# Designing a minibinder for a putative mercuric reductase

The target is a putative mercuric reductase from Eubacteriales, possibly just one domain of it.

Target sequence: MRKKLLVDGMTCMNCVRHLKEALEEDIQGVNVIEVSLEGKYALVDVDETVSKDMLKEVVEDLGYELKGIE

The site is mostly helical and rich in acidic residues, including Glu21, Glu25, Asp26, Glu57 and Asp61. It also offers Arg17, His18, hydrophobic Leu62 and the loop residues Gly9, Gly63 and Tyr64.

Starting minibinder, 86 residues: SNSRLSISERIREEYKRASREFVRRAMNTLDRMEEEIRRAIRAGDRREARRLIAEYLDELRYHKKNLPKRVARRLEREAAEIIAEA

Here is the predicted structure of the unmutated complex.
Amino acid sequence: MRKKLLVDGMTCMNCVRHLKEALEEDIQGVNVIEVSLEGKYALVDVDETVSKDMLKEVVEDLGYELKGIE
Amino acid sequence: SNSRLSISERIREEYKRASREFVRRAMNTLDRMEEEIRRAIRAGDRREARRLIAEYLDELRYHKKNLPKRVARRLEREAAEIIAEA
């Protein structure tokens, strides 16, 4: 299932790398398709076992804010 | 939005916000220092690269106790990669 995570707080390309690595490493069943600094989003494919709370925890642990999921 | 949070929940939300800001600032500092190290490596300035790596490791050690464990572990892995490049 493909989801767009709306993320605030990313300011550089290293932030993009940190988010991609954290999402894929800390959560089983997440594959990152794209992270857009300018668009303020991460496009991901998630398995049915992945909850919003799991995604929120990872995003916020990096100091970013999960604004919503589309 | 939910503007009717209890007092205790408002306090918890402010702690979460401050914690996120702390992590973001630490990450920005370490990322900036990493760029300086990589610039020194590209310039062939090995003495400067080693000096900057030492400063980076001190900064990481300073922040490590207050970062989430998985974040700190990834930063330590990244530090090892930078050292291997130098």
């Amino acid at each position: 299932m493909r989801k767009k995570l709306l993320v605030d707080g990313m300011t550089c390309m290293n932030c993009v790398r940190h988010l991609k690595e954290a999402l894929e490493e800390d959560i089983q069943g997440v594959n990152v398709i794209e992270v857009s600094l300018e668009g303020k989003y991460a496009l991901v494919d998630v398995d049915e076992t992945v909850s919003k709370d799991m995604l929120k925890e990872v995003v916020e642990d990096l100091g970013y804010e999960l604004k919503g999921i589309e | 939005s939910n503007s009717r949070l209890s007092i205790s929940e408002r306090i918890r939300e402010e702690y979460k916000r401050a914690s996120r800001e702390f992590v973001r600032r630490a990450m920005n500092t370490l990322d900036r220092m990493e760029e300086e190290i990589r610039r020194a490596i590209r310039a062939g300035d090995r003495r400067e690269a080693r000096r900057l790596i030492a400063e980076y490791l001190d900064e990481l050690r300073y922040h490590k106790k207050n970062l989430p464990k998985r974040v700190a572990r990834r930063l330590e892995r990244e530090a090892a990669e930078i050292i291997a490049e130098a």

All structures and binding outcomes here are computed, not measured. Each variant is compared with the parent, the best design so far.

## 1. M27L

Problem: Binder Met27, on helix 1, rests against target His18. Is binding predicted to be better with M27L?

Solution: Yes, better, and this variant becomes the parent. Leu27 touches target Leu62 as well as His18, so its branched hydrophobic shape probably fits more snugly. Binder Asp31 also gains a salt bridge to target Arg17, and binder Arg70 reaches target Asp61.

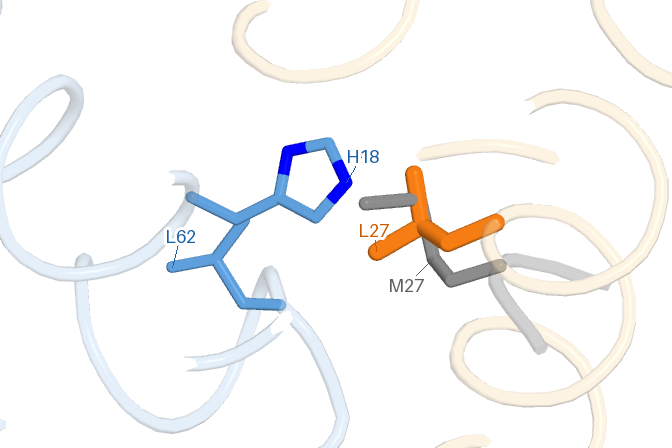
M27L is shown with the old side chain gray, the new one orange, and target His18 and Leu62 blue. Throughout, dashed lines are the polar contacts of just the one model drawn; only those that persist from model to model count as bonds in the text.

## 2. V23I

Problem: Binder Val23, on helix 1, touches target Leu62 and Gly63. Suppose someone swaps in V23I. Would that be an upgrade?

Solution: No, a predicted downgrade, so the parent stands. Ile23 keeps those contacts and adds target Asp61, but its extra bulk may crowd the interface.

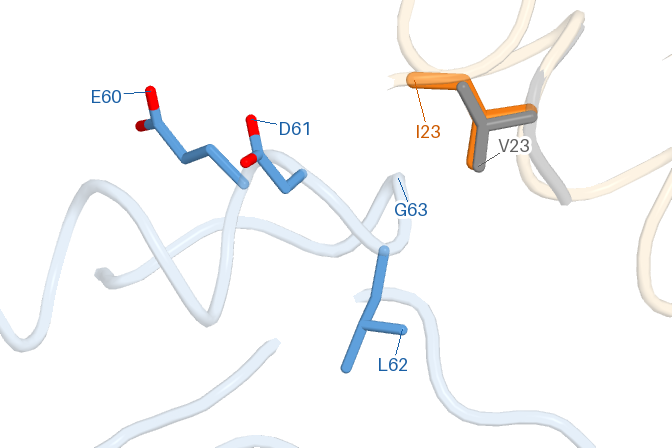
V23I appears beside target Asp61, Leu62 and Gly63.

## 3. P68R

Problem: Binder Pro68, in a loop, lies against target Asp61. Is the P68R variant expected to keep, gain or lose binding?

Solution: Likely to lose it, by a wide margin. No reliable bound structure emerges. Despite the acidic neighbor, proline's compact rigidity may matter more than a positive charge.

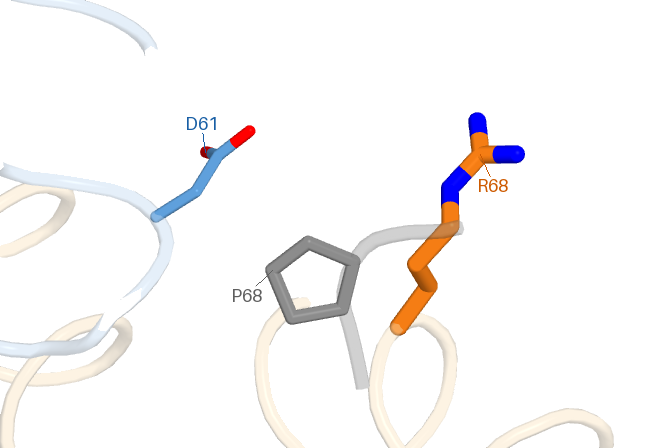
P68R is overlaid on the parent's pose near target Asp61.

## 4. L27N

Problem: Binder Leu27 sits against target His18 and Leu62. Does the modelled binder bind better with L27N?

Solution: No, far worse, and it cannot be placed on the target with confidence. A polar amide is probably a poor substitute for hydrophobic packing.

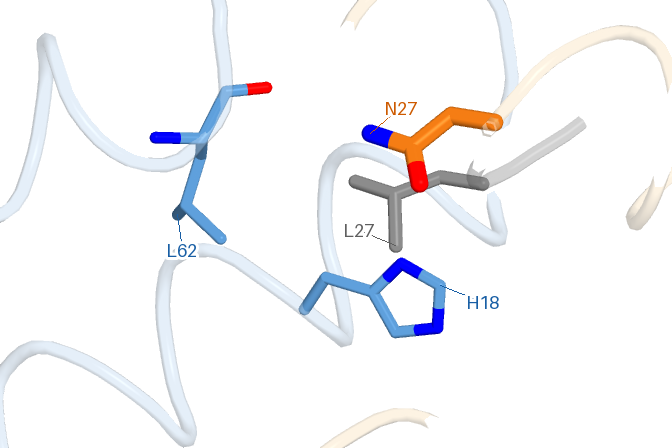
L27N is shown with target His18 and Leu62.

## 5. E78W

Problem: Binder Glu78, on helix 3, forms a salt bridge with target Arg17 but lies near the target's like-charged Glu21. Would swapping in E78W be an upgrade?

Solution: No, a computed downgrade. Trp78 touches target Arg17, His18 and Glu21, hydrogen bonding to the last. However, Arg17 loses its bridges to binder positions 78 and 31 and now has the binder's positive Arg38 nearby. The lost charge pairing probably outweighs the added packing.

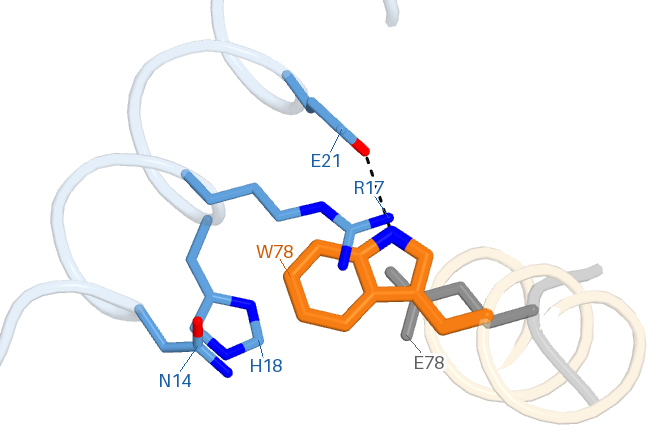
E78W appears with target Arg17, His18 and Glu21.

## 6. R24E

Problem: Binder Arg24, on helix 1, lies against target Gly9, Gly63 and Tyr64 and hydrogen bonds to the Gly63 backbone. Should we expect R24E to keep, gain or lose binding?

Solution: Likely to lose it heavily, with no dependable complex predicted. Glutamate is shorter, cannot donate a hydrogen bond and brings negative charge to an acidic surface; any of these could contribute.

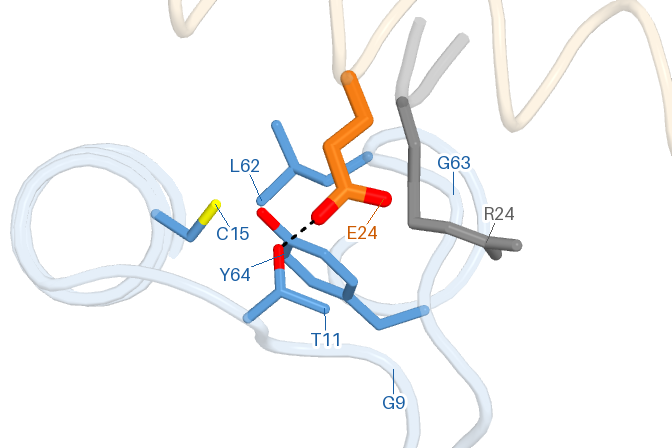
R24E is shown near target Gly9, Gly63 and Tyr64.

## 7. R20K and R70Q

Problem: Binder Arg20, on helix 1, touches target Gly63. Binder Arg70, on helix 3, touches target Val58 and forms salt bridges with Asp26, Glu57 and Asp61. Is predicted binding better with R20K and R70Q?

Solution: No, worse. Lys20 gains a bridge to target Glu60, but Gln70 retains only a contact with target Asp26, and binder Val71 leaves target Asp61. Losing Arg70's charge is a plausible cause, though the edits are not tested separately.

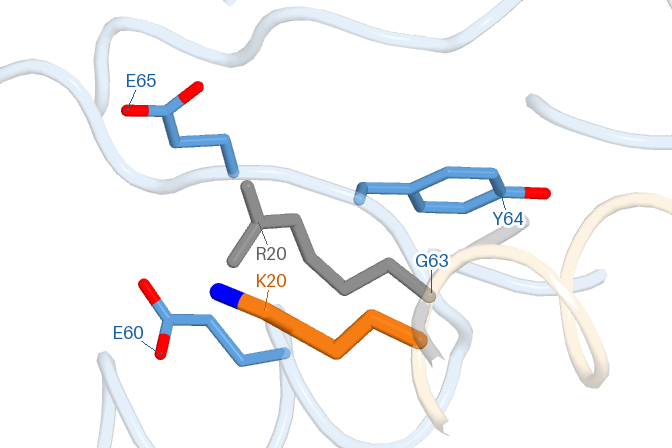
R20K appears beside target Glu60, Gly63 and Glu65.

## 8. R24Y and R74A

Problem: Binder Arg24 holds the target's Gly63 backbone, while binder Arg74, on helix 3, touches target Ala22 and bridges to Glu25 and Asp26. Suppose someone swaps in R24Y and R74A. Is that an upgrade?

Solution: No, a steep predicted downgrade, leaving the binding arrangement uncertain. Both edits remove positive charge facing an acidic target, and either or both could be responsible.

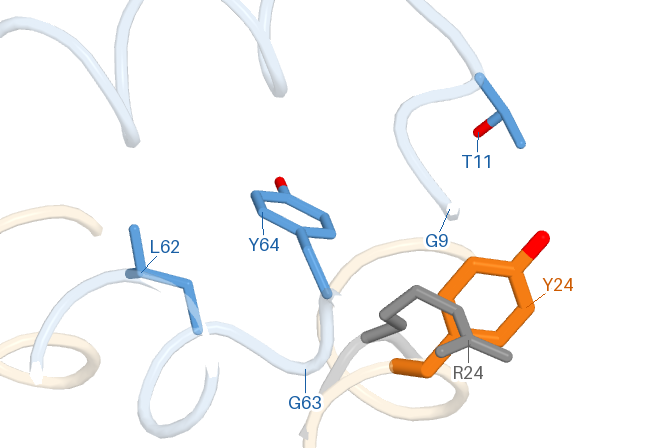
R24Y is shown with target Gly9, Gly63 and Tyr64.

## 9. V23L

Problem: Binder Val23 nestles against target Leu62 and Gly63. Is the V23L variant expected to keep, gain or lose binding?

Solution: Likely to lose a great deal. Leu23 touches target Asp61 and Gly63 but misses Leu62. Binder Leu27, Asp31 and Arg70 also lose contacts with target His18, Arg17 and Asp61, respectively. As with isoleucine, the larger side chain may keep the helix from seating properly.

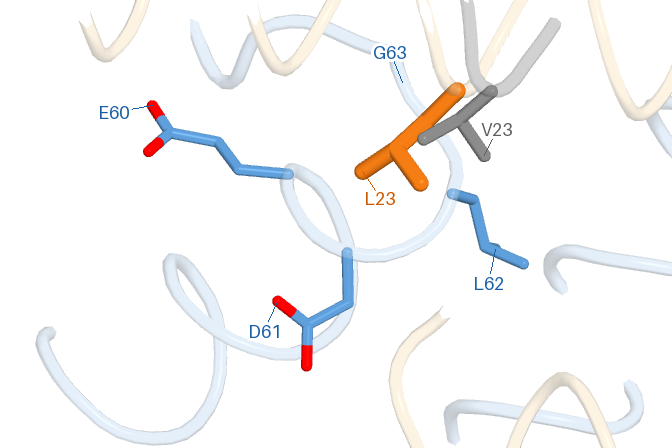
V23L appears near target Asp61, Leu62 and Gly63.

## 10. D31Q

Problem: Binder Asp31, on helix 1, touches target Asn14, bridges to Arg17 and hydrogen bonds to His18. Does the modelled binder bind better with D31Q?

Solution: No, far worse. Gln31 keeps only target Asn14, while binder Leu27 parts from target His18 and binder Val71 from target Asp61. A short, charged side chain seems suited to engaging Arg17 and His18 together.

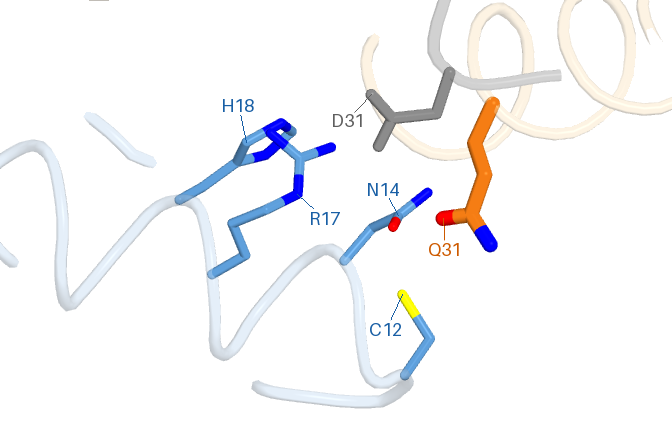
D31Q is shown with target Asn14, Arg17 and His18.

## 11. R24K

Problem: Binder Arg24 spans target Gly9, Gly63 and Tyr64. Would swapping in R24K be an upgrade?

Solution: No, a predicted downgrade. Lys24 still touches target Gly63 and Tyr64 but loses Gly9 and the backbone hydrogen bond. Positive charge alone apparently cannot replace arginine's reach and broad hydrogen-bonding tip.

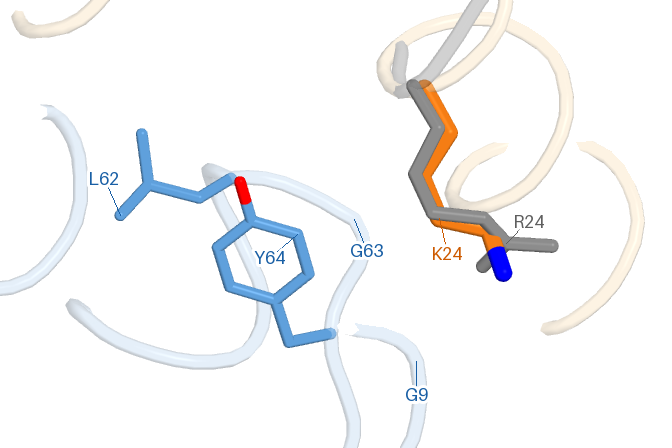
R24K appears beside target Gly9, Gly63 and Tyr64.

## 12. L75Q

Problem: Binder Leu75, on helix 3, has no consistent contact with the target. Should we expect L75Q to keep, gain or lose binding?

Solution: Likely to gain binding, and this variant becomes the parent. Gln75 only grazes target His18. An amide may suit these polar surroundings, but so faint a contact does not explain the gain.

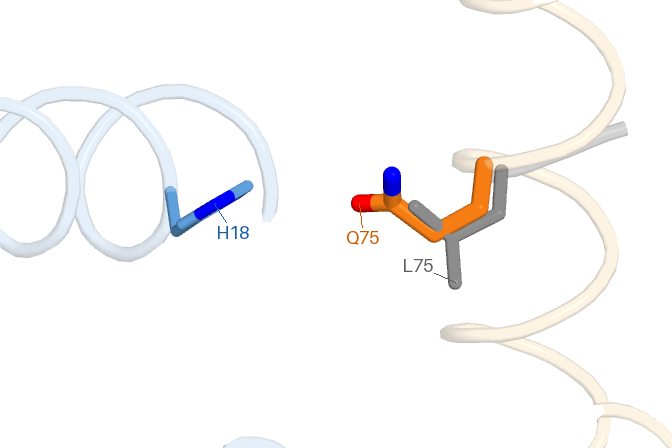
L75Q is shown near target His18.

## 13. P68H

Problem: The binder's loop residue Pro68 meets target Asp61. Is computed binding better with P68H?

Solution: No, far worse, with no trustworthy placement on the target. Histidine and arginine fare alike here, suggesting that the loop depends on proline's constrained shape.

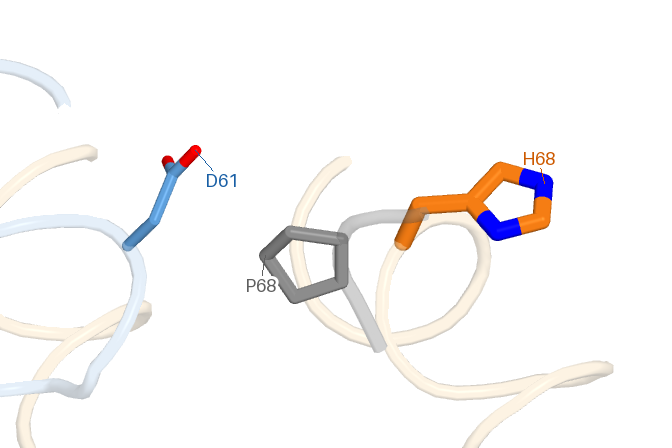
P68H is overlaid on the parent's pose beside target Asp61.

## 14. E78H

Problem: Binder Glu78 pairs with target Arg17, close to target Glu21. Suppose someone swaps in E78H. Would that be an upgrade?

Solution: No, a modelled downgrade. His78 hydrogen bonds to target Glu21 but gives up the Arg17 bridge, and binder Arg70 loses its bridge to target Asp26. Binder Arg38 again lies near target Arg17, so an acid at 78 probably helps balance the local charge.

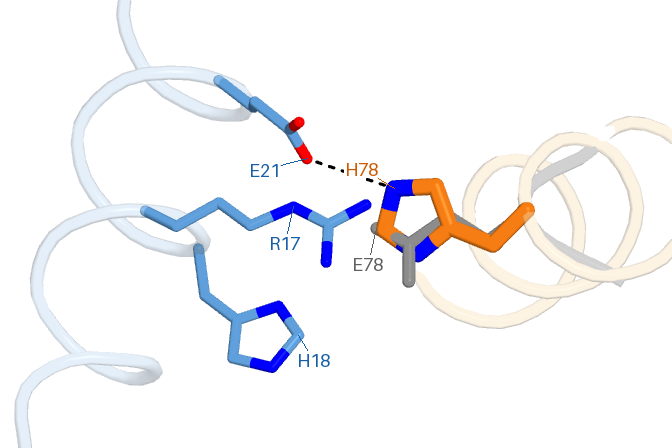
E78H appears with target Arg17, His18 and Glu21.

## 15. R74S and Q75Y

Problem: Binder Arg74 touches target Glu21 and Ala22 and bridges to Glu25 and Asp26, while binder Gln75 brushes target His18. Is a variant with R74S and Q75Y expected to keep, gain or lose binding?

Solution: Likely to lose it severely, and no convincing complex emerges. Serine cannot make those salt bridges and tyrosine may crowd its neighbors, but their effects cannot be separated.

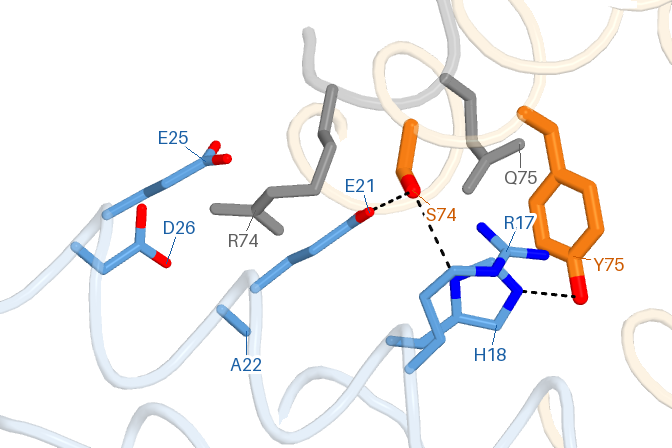
R74S and Q75Y are shown with target His18, Glu21, Ala22, Glu25 and Asp26.

## 16. V23I

Problem: Binder Val23 still touches target Leu62 and Gly63 in the parent carrying Gln75. Is predicted binding better with V23I in this setting?

Solution: No, worse again. Ile23 adds target Asp61, while binder Arg70 loses its bridges to target Glu57 and Asp61. Extra bulk may disturb the neighboring charge network.

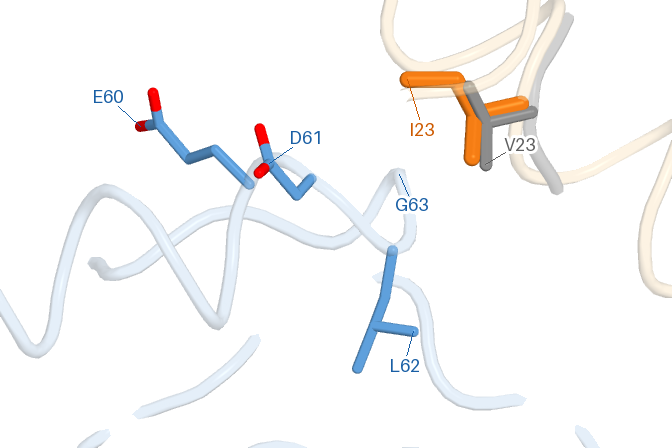
V23I appears with target Asp61, Leu62 and Gly63.

## 17. F22Y and E34Q

Problem: On binder helix 1, Phe22 makes no lasting target contact, and Glu34 bridges to target Arg17. Would swapping in F22Y and E34Q be an upgrade?

Solution: Yes, a predicted upgrade, and both edits join the parent. Tyr22 still lacks a regular target partner, Gln34 only skims target Arg17, and binder Arg70 gains contact with target Val58. Binder Asp31 and Glu78 may already satisfy Arg17, but the contacts do not clearly explain the gain, and neither edit can take sole credit.

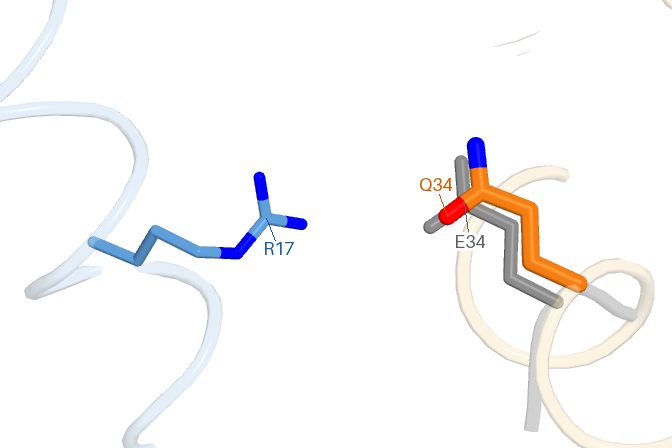
E34Q is shown beside target Arg17.

## 18. R24H

Problem: Binder Arg24 contacts target Gly9, Gly63 and Tyr64, with a hydrogen bond to the Gly63 backbone. Should we expect R24H to keep, gain or lose binding?

Solution: Likely to lose a great deal. His24 retains all those contacts, although binder Arg20 loses a bridge to target Glu65. The contacts hardly explain so large a drop; the missing positive charge may matter, consistent with lysine's milder loss.

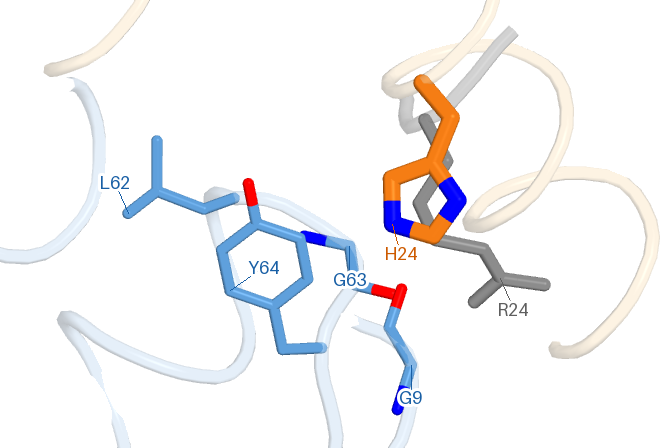
R24H appears with target Gly9, Gly63 and Tyr64.

## 19. I7P and E14L

Problem: Binder Ile7 and Glu14, on helix 1, have no persistent target contacts. Does the modelled binder bind better with I7P and E14L?

Solution: No, about the same, so the parent stays. Neither new residue engages the target, which probably explains the lack of effect.

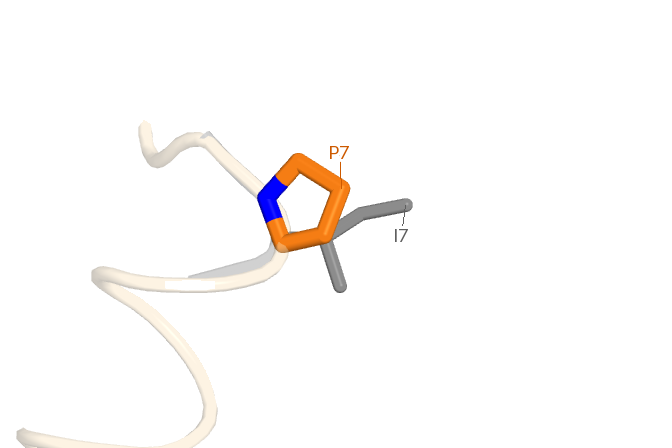
I7P is shown with no target residue close enough to draw.

## The resulting design

The best design is variant 17, carrying M27L, L75Q, F22Y and E34Q. It is predicted to bind far better than the start, with a confidently modelled interface.

Final sequence: SNSRLSISERIREEYKRASREYVRRALNTLDRMQEEIRRAIRAGDRREARRLIAEYLDELRYHKKNLPKRVARRQEREAAEIIAEA

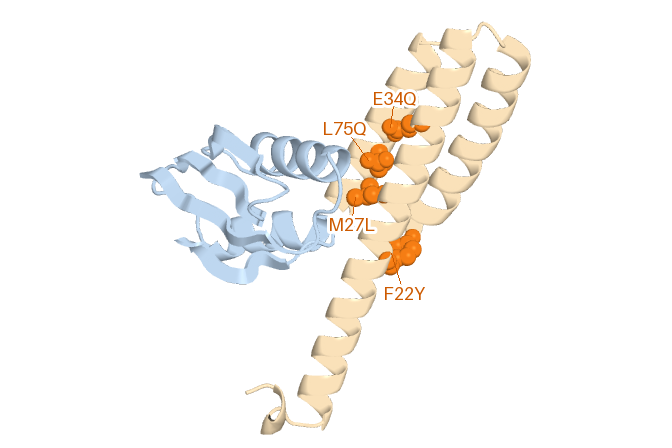
The final complex shows the target in pale blue and the binder in pale orange, with side chains that differ from the start as orange spheres.

## What this target wants

The predictions favor a close fit along binder helix 1: compact valine at 23 against target Leu62 and Gly63, and hydrophobic leucine at 27 against target His18. At binder position 24 they favor arginine, which combines positive charge with a hydrogen bond to the target's Gly63 backbone. In the binder's loop, they favor Pro68 beside target Asp61.

Around these, they favor complementary charges. Binder Arg70, Arg74 and Arg77 face the acidic patch of target Glu25, Asp26, Glu57 and Asp61, although Arg70 and Arg74 are edited only alongside other positions and Arg77 is untested. Target Arg17 is best served by binder Asp31 and Glu78. Glutamine is preferred to leucine at binder position 75, and binder Tyr22 and Gln34 are favored as a pair.

The predictions argue against enlarging binder Val23, making position 27 polar, replacing Arg24 or Pro68, or removing the acids at 31 and 78. On this surface, a side chain that touches more of the target can still lower predicted binding, apparently when it disrupts the fit or charge pairing around it.